# Nanobody variants against a Pseudomonadota phosphoesterase

Target phosphoesterase: MLVGIVSDIHCQAGALAVALERMGPIDRLFALGDIIDQSRFSAEVVRTLRARDAVVLRGNHDESFLCGPGAAARRAAVAEQDDLTWLETRPDRAALTLEGKRLLLVHSTPWPSDHAYVTPAHPLFPRFAEADADIVLYGHTHEPVVRRLGGMLVVNPGSIGHGRPTDTGFVRSFALLDLPKGEARIVDLD

Starting nanobody (VHH): QVQLVQSGGGLVQAGGSLRLSCAASVRVSDLNQVGWYRQAPGKQRELVADITSYGGRFYADSGKGRFTISRDNAKNTVYLQMNRLKPEDTAVYYCHAIYDDGRILHAWGQGTQVTVSS

In silico complex, binder last:
Amino acid sequence: MLVGIVSDIHCQAGALAVALERMGPIDRLFALGDIIDQSRFSAEVVRTLRARDAVVLRGNHDESFLCGPGAAARRAAVAEQDDLTWLETRPDRAALTLEGKRLLLVHSTPWPSDHAYVTPAHPLFPRFAEADADIVLYGHTHEPVVRRLGGMLVVNPGSIGHGRPTDTGFVRSFALLDLPKGEARIVDLD
Amino acid sequence: QVQLVQSGGGLVQAGGSLRLSCAASVRVSDLNQVGWYRQAPGKQRELVADITSYGGRFYADSGKGRFTISRDNAKNTVYLQMNRLKPEDTAVYYCHAIYDDGRILHAWGQGTQVTVSS
Repeated sequence: MLVGIVSDIHCQAGALAVALERMGPIDRLFALGDIIDQSRFSAEVVRTLRARDAVVLRGNHDESFLCGPGAAARRAAVAEQDDLTWLETRPDRAALTLEGKRLLLVHSTPWPSDHAYVTPAHPLFPRFAEADADIVLYGHTHEPVVRRLGGMLVVNPGSIGHGRPTDTGFVRSFALLDLPKGEARIVDLD
Repeated sequence: QVQLVQSGGGLVQAGGSLRLSCAASVRVSDLNQVGWYRQAPGKQRELVADITSYGGRFYADSGKGRFTISRDNAKNTVYLQMNRLKPEDTAVYYCHAIYDDGRILHAWGQGTQVTVSS
């Protein structure tokens, strides 16, 4: 089973389309939140994820869009109300078992952190191992990660919307997870 | 670019208190996460405390129960209150901020020395 993992799309429907083409055939698609921006909506991103029957989380930008910061954009998007309602009903986490592996999907952290930015350099990173899962998938930081914490695999696909800074500019990425092997790799778009 | 200007360090006797300040060039309410790191001679830089824009706080075990992070939106400043200081708290302290407008930007303060004498 091959799982495609994207995160932090930030309304970039074109980048999502490129990522899906580069993945090729996959069995499951996960989107780990920040589908849209706090003051901007993309019906195209939402419809693409819905058409793929993706497992989709809300991130901090999606939550902000659904609150005060997004009010003007929501009023402007009344013609897309079905897509807005779908976004509102996305969970902030998901737990599932695939090919005998227990997966936990979160946007920020497995524990309550109010969307803390936890990269491998953050002293709370080892706390991911406290999750009751074989594999933890997270986003939010835009930093791609493939790390083992004891018997647990921790994966962050990075951002396909904005990417991460490098010496030559921003690099966007997604991840591929091979189950039941429990192996992941990062694929750069740039 | 977010700029962070630190103040409030210095020399203090063990058991004393210090308050570190970090003034931001943008509204502090626009910073998604602000933290304090420290680096003692010969050691790696370590997180001491951080606070999210929603008020979630983390304290490292080394300062838990003695240190309090806070922010003052009216003064555009984040504070680290350090009580019951120990000689092992001696380090250069750095303010760190994350600004997330869809791009993740990091800023560091210039550092301030804290010295705790026994």

The site is mostly loops. At the start, the binder's CDR1 and CDR3 meet target Y117, and CDR3 also reaches H61, H142 and H162. CDR2 lies along target D114, A116 and H122 to L124. Numbering is sequential along each chain, with no antibody scheme. All structures and outcomes here are computed, and none comes from an experiment.

## 1. R103I

Binder R103, in CDR3, rests against target H162. Introducing R103I raises the predicted affinity, and the edit carries forward. Isoleucine keeps H162 and adds target F170, although binder G102 loses its backbone hydrogen bond to H162. A compact nonpolar side chain probably suits these rings better than a long, charged one.

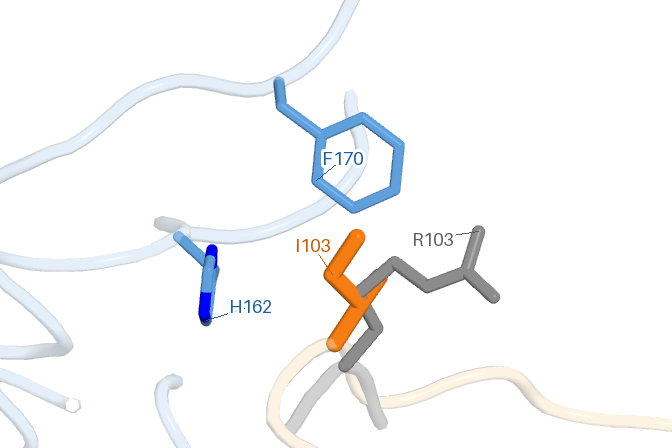
R103I beside target H162 and F170, with the old side chain gray, the new one orange and target residues blue. These views use one predicted model apiece and draw its polar contacts as dashes; some don't hold up in repeat predictions, and the text doesn't count them.

## 2. N32D/F58Y/I103P

In CDR1, N32 touches and hydrogen-bonds to target Y117. F58 in CDR2 covers target H122, P123 and L124, while I103 meets H162 and F170. Judged against the running best, N32D/F58Y/I103P improves predicted binding and carries forward.

Y58 keeps the same partners, D32 loses the hydrogen bond, and P103 retains only F170. Binder D100 also loses a hydrogen bond to Y117. However, binder T52 and G56 gain hydrogen bonds to target D114, and the G102 bond returns. Better anchoring of CDR2 may explain the gain, but no single edit can be credited.

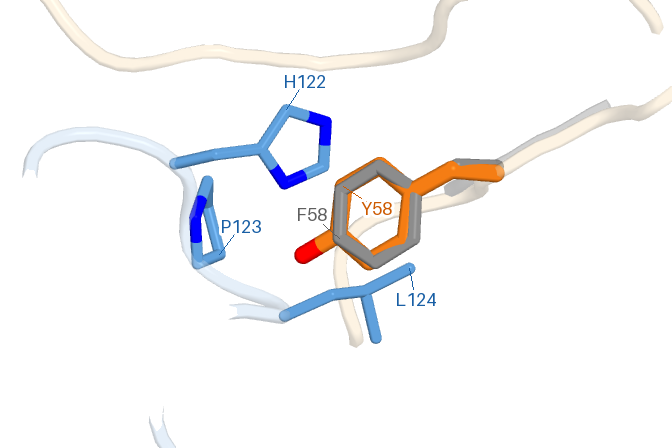
F58Y beside target H122, P123 and L124.

## 3. T52V/G55D/Y99L

In CDR2, T52 hydrogen-bonds to the backbone of target D114 and touches A116, while G55 grazes D114. Y99 in CDR3 has no lasting target contact. T52V/G55D/Y99L is strongly unfavorable for predicted binding.

V52 keeps A116 but cannot hydrogen-bond through its side chain, and neither D55 nor L99 engages the target. Binder G56 loses its bond to D114, Y54 leaves target H115, and Y58 leaves H122. CDR2 seems to loosen, perhaps through the missing hydroxyl or the added acid near D114.

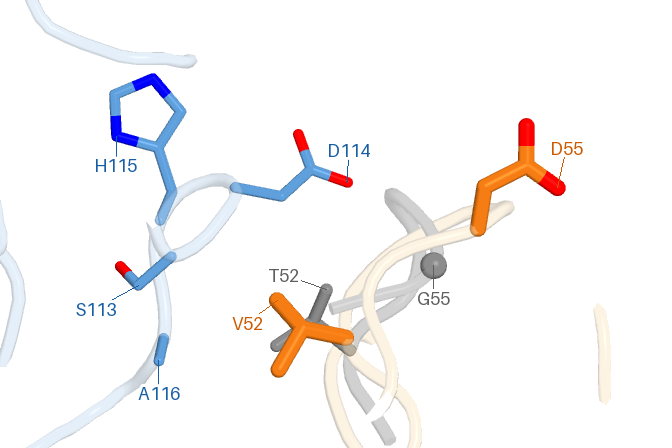
T52V and G55D beside target S113, D114, H115 and A116.

## 4. I98V

I98 in CDR3 lies against target Y117. Introducing I98V lowers the predicted affinity. Valine still touches Y117 but is one carbon smaller, so it probably covers the ring less fully.

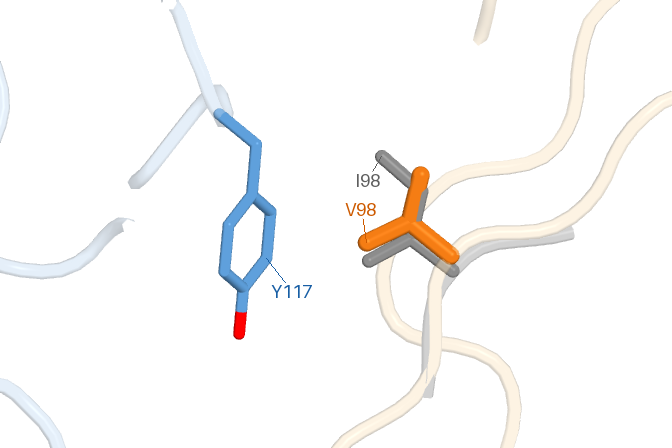
I98V beside target Y117.

## 5. Y58F/P103I/I104L

Y58 covers target H122 to L124, P103 touches F170, and I104 in CDR3 meets Y117 and H142. Judged against the running best, Y58F/P103I/I104L confers improved predicted binding and becomes the new running best.

F58 keeps the same partners, I103 regains H162, and L104 adds target T141. Binder D100 now bonds to H61 through its backbone and recovers its bond to Y117, though it sits near the like charge of target D34. The G102 bond disappears. Fuller CDR3 packing is a plausible cause, but the edits are not separated.

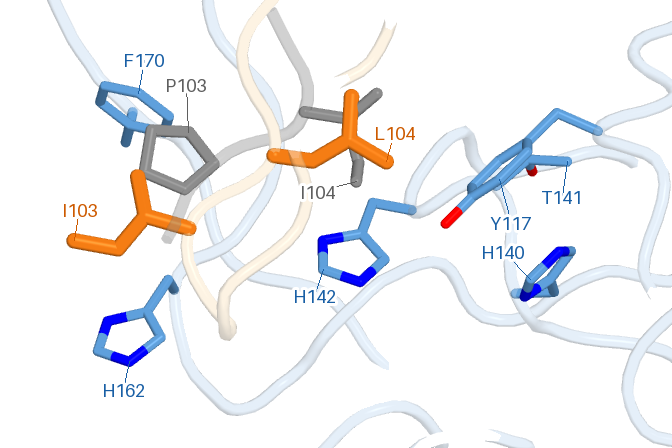
I104L and P103I beside target Y117, T141, H142, H162 and F170.

## 6. D100F

D100 in CDR3 hydrogen-bonds to target H61 and Y117, close to the acidic target D34. D100F is unfavorable for predicted binding. Phenylalanine removes the charge and contacts target H10 and H61, but gives up aspartate's hydrogen bonds. These polar contacts seem to outweigh any repulsion, even though binder D32 and G102 gain bonds to Y117 and H162 respectively.

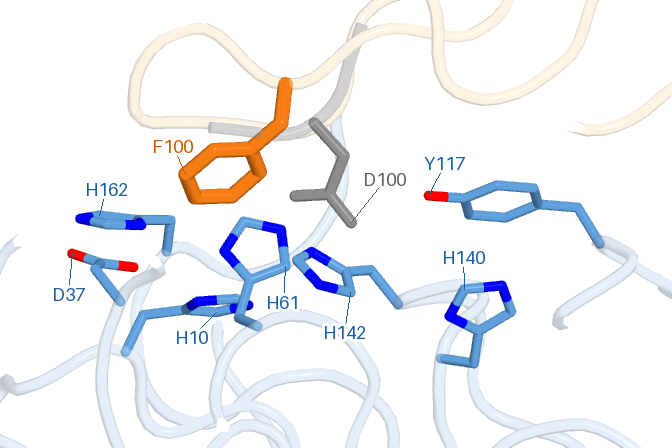
D100F among target H10, H61, Y117 and nearby residues.

## 7. D32F/G55A/G56A

D32 touches target Y117, G55 skims D114, and G56 bonds to D114 through its backbone. Introducing D32F/G55A/G56A sharply lowers the predicted affinity. The binder has no reliable modelled placement, so contacts cannot explain the loss. The glycines may allow a turn that alanine strains, or phenylalanine may crowd position 32.

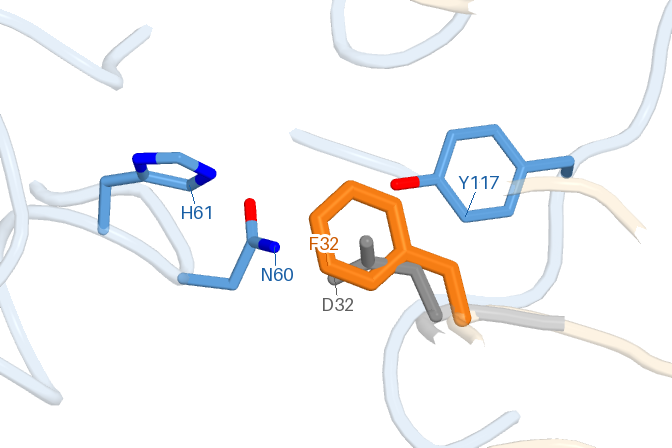
D32F beside target N60, H61 and Y117.

## 8. D32M

Binder D32 sits against target Y117. Judged against the running best, D32M confers greatly diminished predicted binding. Methionine still touches Y117, and binder L104 loses T141, a small change for so large a drop. A short polar side chain may fit here better than a long nonpolar one.

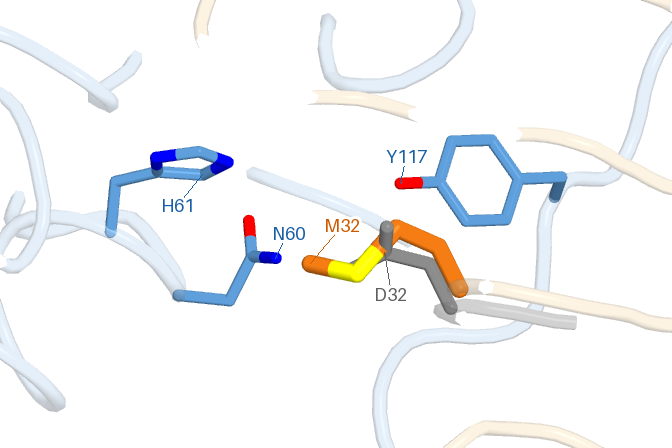
D32M beside target N60, H61 and Y117.

## 9. Q33F/G55Y/G56K

Q33 in CDR1 touches target Y117 and hydrogen-bonds to its backbone, while G55 and G56 lie by target D114. Q33F/G55Y/G56K is strongly unfavorable for predicted binding. The modelled complex is too uncertain to read. Losing the glutamine amide and adding bulk to the CDR2 turn could each contribute.

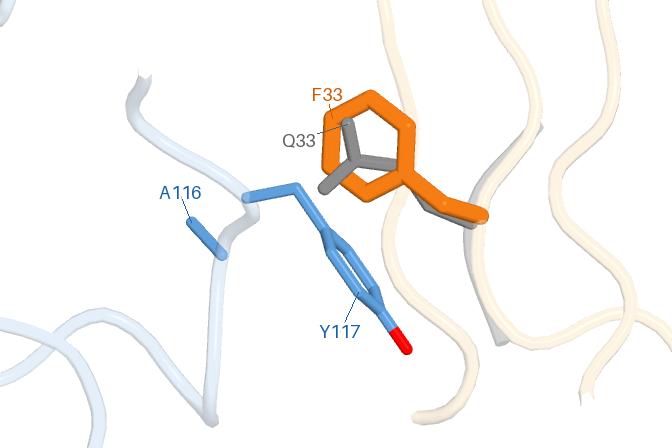
Q33F beside target A116 and Y117.

## 10. I103R

Binder I103 spans target H162 and F170. Introducing I103R greatly lowers the predicted affinity. Arginine retains only F170. Binder D100 moves away from D34, loses its bond to Y117 and swaps its backbone bond to H61 for a side-chain one, while the G102 bond returns. As in variant 1, nonpolar packing appears to suit position 103, and it may also help seat the loop.

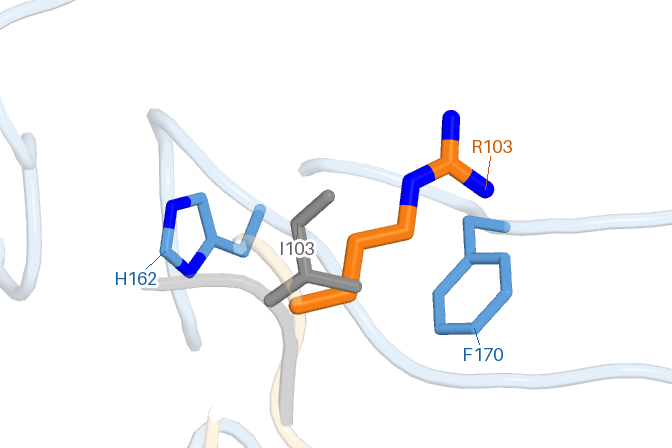
I103R beside target H162 and F170.

## 11. D100T

Binder D100 links target H61 and Y117 near D34. Judged against the running best, D100T confers much weaker predicted binding. Threonine only brushes target H162, and the return of the G102 bond does not compensate. Being small and polar is apparently not enough: threonine may lack the reach or geometry for aspartate's hydrogen bonds.

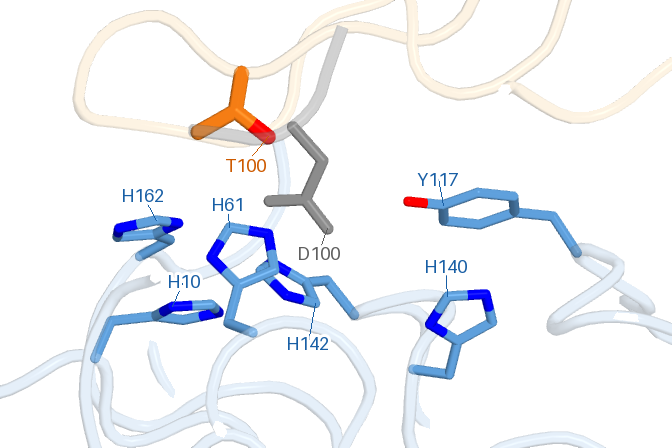
D100T among target H61, Y117, H162 and nearby histidines.

## 12. F58I/D101N/L104N

F58 covers target H122 to L124. In CDR3, D101 lightly touches target D37 and H61, and L104 meets Y117, T141 and H142. F58I/D101N/L104N is strongly unfavorable for predicted binding. No dependable binding geometry emerges. Removing an aromatic ring and making position 104 polar could weaken packing at separate parts of the site.

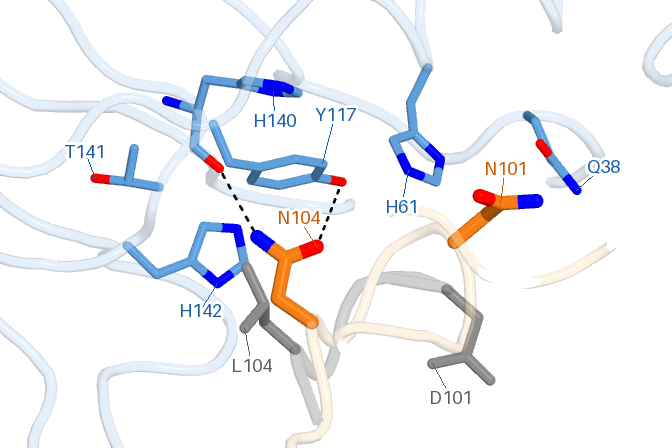
L104N and D101N beside target Q38, H61, Y117, T141 and H142.

## 13. D32E/Y54K/L104Y

D32 and L104 both touch target Y117, with L104 also reaching T141 and H142. Y54 in CDR2 lies against target N60, D114 and H115 and hydrogen-bonds to S64. Introducing D32E/Y54K/L104Y sharply lowers the predicted affinity. The binder's position is unresolved, leaving the cause open. Lysine lacks tyrosine's flat ring, and the larger residues at 32 and 104 may crowd Y117.

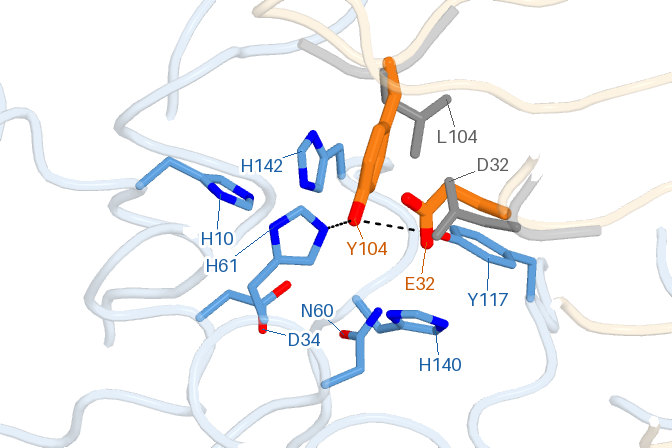
L104Y and D32E beside target N60, H61, Y117 and H142.

## 14. I98W/D100N/D101R

I98 touches target Y117, D100 bonds to H61 and Y117, and D101 grazes D37 and H61. Judged against the running best, I98W/D100N/D101R confers greatly diminished predicted binding.

W98 keeps Y117 and adds target T119, but N100 only brushes H61, R101 has no stable partner, and binder I103 loses H162. Hydrogen bonds gained by binder D32 and G102 do not offset this. Losing the D100 bonds fits variants 6 and 11, although the other edits may share the blame.

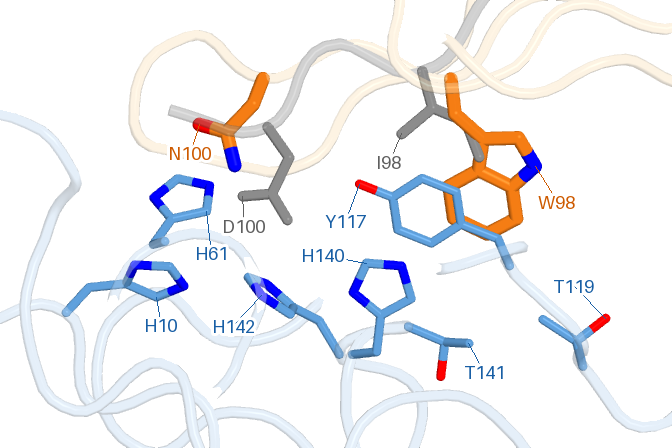
D100N and I98W beside target H61, Y117, T119 and H142.

## 15. T52V

Binder T52 touches target A116 and hydrogen-bonds to the D114 backbone. T52V alone is strongly unfavorable for predicted binding. Valine contacts both residues without the hydrogen bond, the binder shifts, and D100 loses its bonds to H61 and Y117. Since valine nearly matches threonine in shape, the hydroxyl probably helps position the whole binder. This edit could account for much of the loss in variant 3.

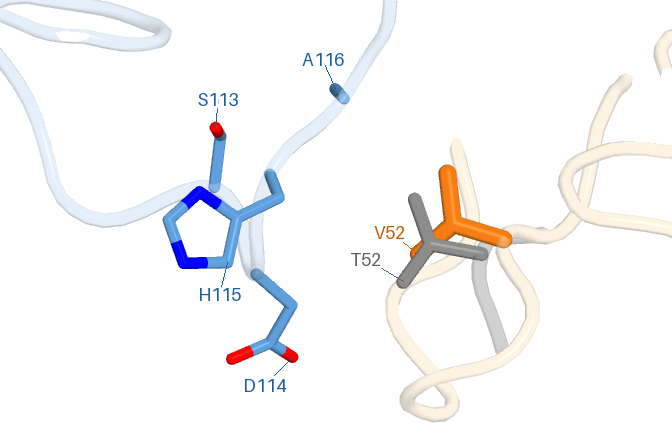
T52V beside target S113, D114, H115 and A116.

## The best design and what the target wants

Variant 5 is the best overall, differing from the start by N32D/R103I/I104L. It is predicted to bind far better than the start, with a confidently modelled interface.

Final nanobody: QVQLVQSGGGLVQAGGSLRLSCAASVRVSDLDQVGWYRQAPGKQRELVADITSYGGRFYADSGKGRFTISRDNAKNTVYLQMNRLKPEDTAVYYCHAIYDDGILLHAWGQGTQVTVSS

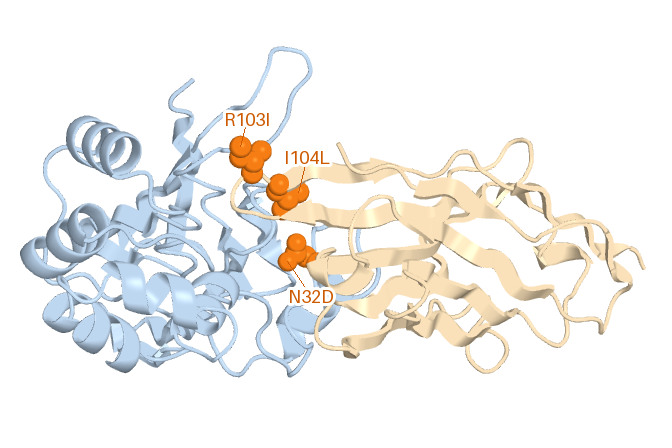
The final complex, with the target pale blue, the binder pale orange and side chains that differ from the start as orange spheres.

The predictions favor a binder that surrounds target Y117, using D32, Q33, I98, D100 and L104. In CDR3, they favor isoleucine at 98 against Y117 and at 103 against target H162 and F170. Aspartate is preferred at 100 for its hydrogen bonds, despite nearby target D34. Leucine at 104 appears to fit, though it is never tested alone.

In CDR2, the predictions favor the T52 hydroxyl directed at the target D114 backbone. Binder Y54, glycines at 55 and 56, and an aromatic ring at 58 over target H122 to L124 are worth keeping, on the weaker evidence of combined edits. Binder L47 and D50 also contact H122 but remain untested.

The single edits predicted to hurt are methionine at 32, valine at 52 or 98, phenylalanine or threonine at 100, and arginine at 103. The hydrogen bond from binder G102 to target H162 is a poor guide, since it appears in several variants with weaker predicted binding and is absent from the best.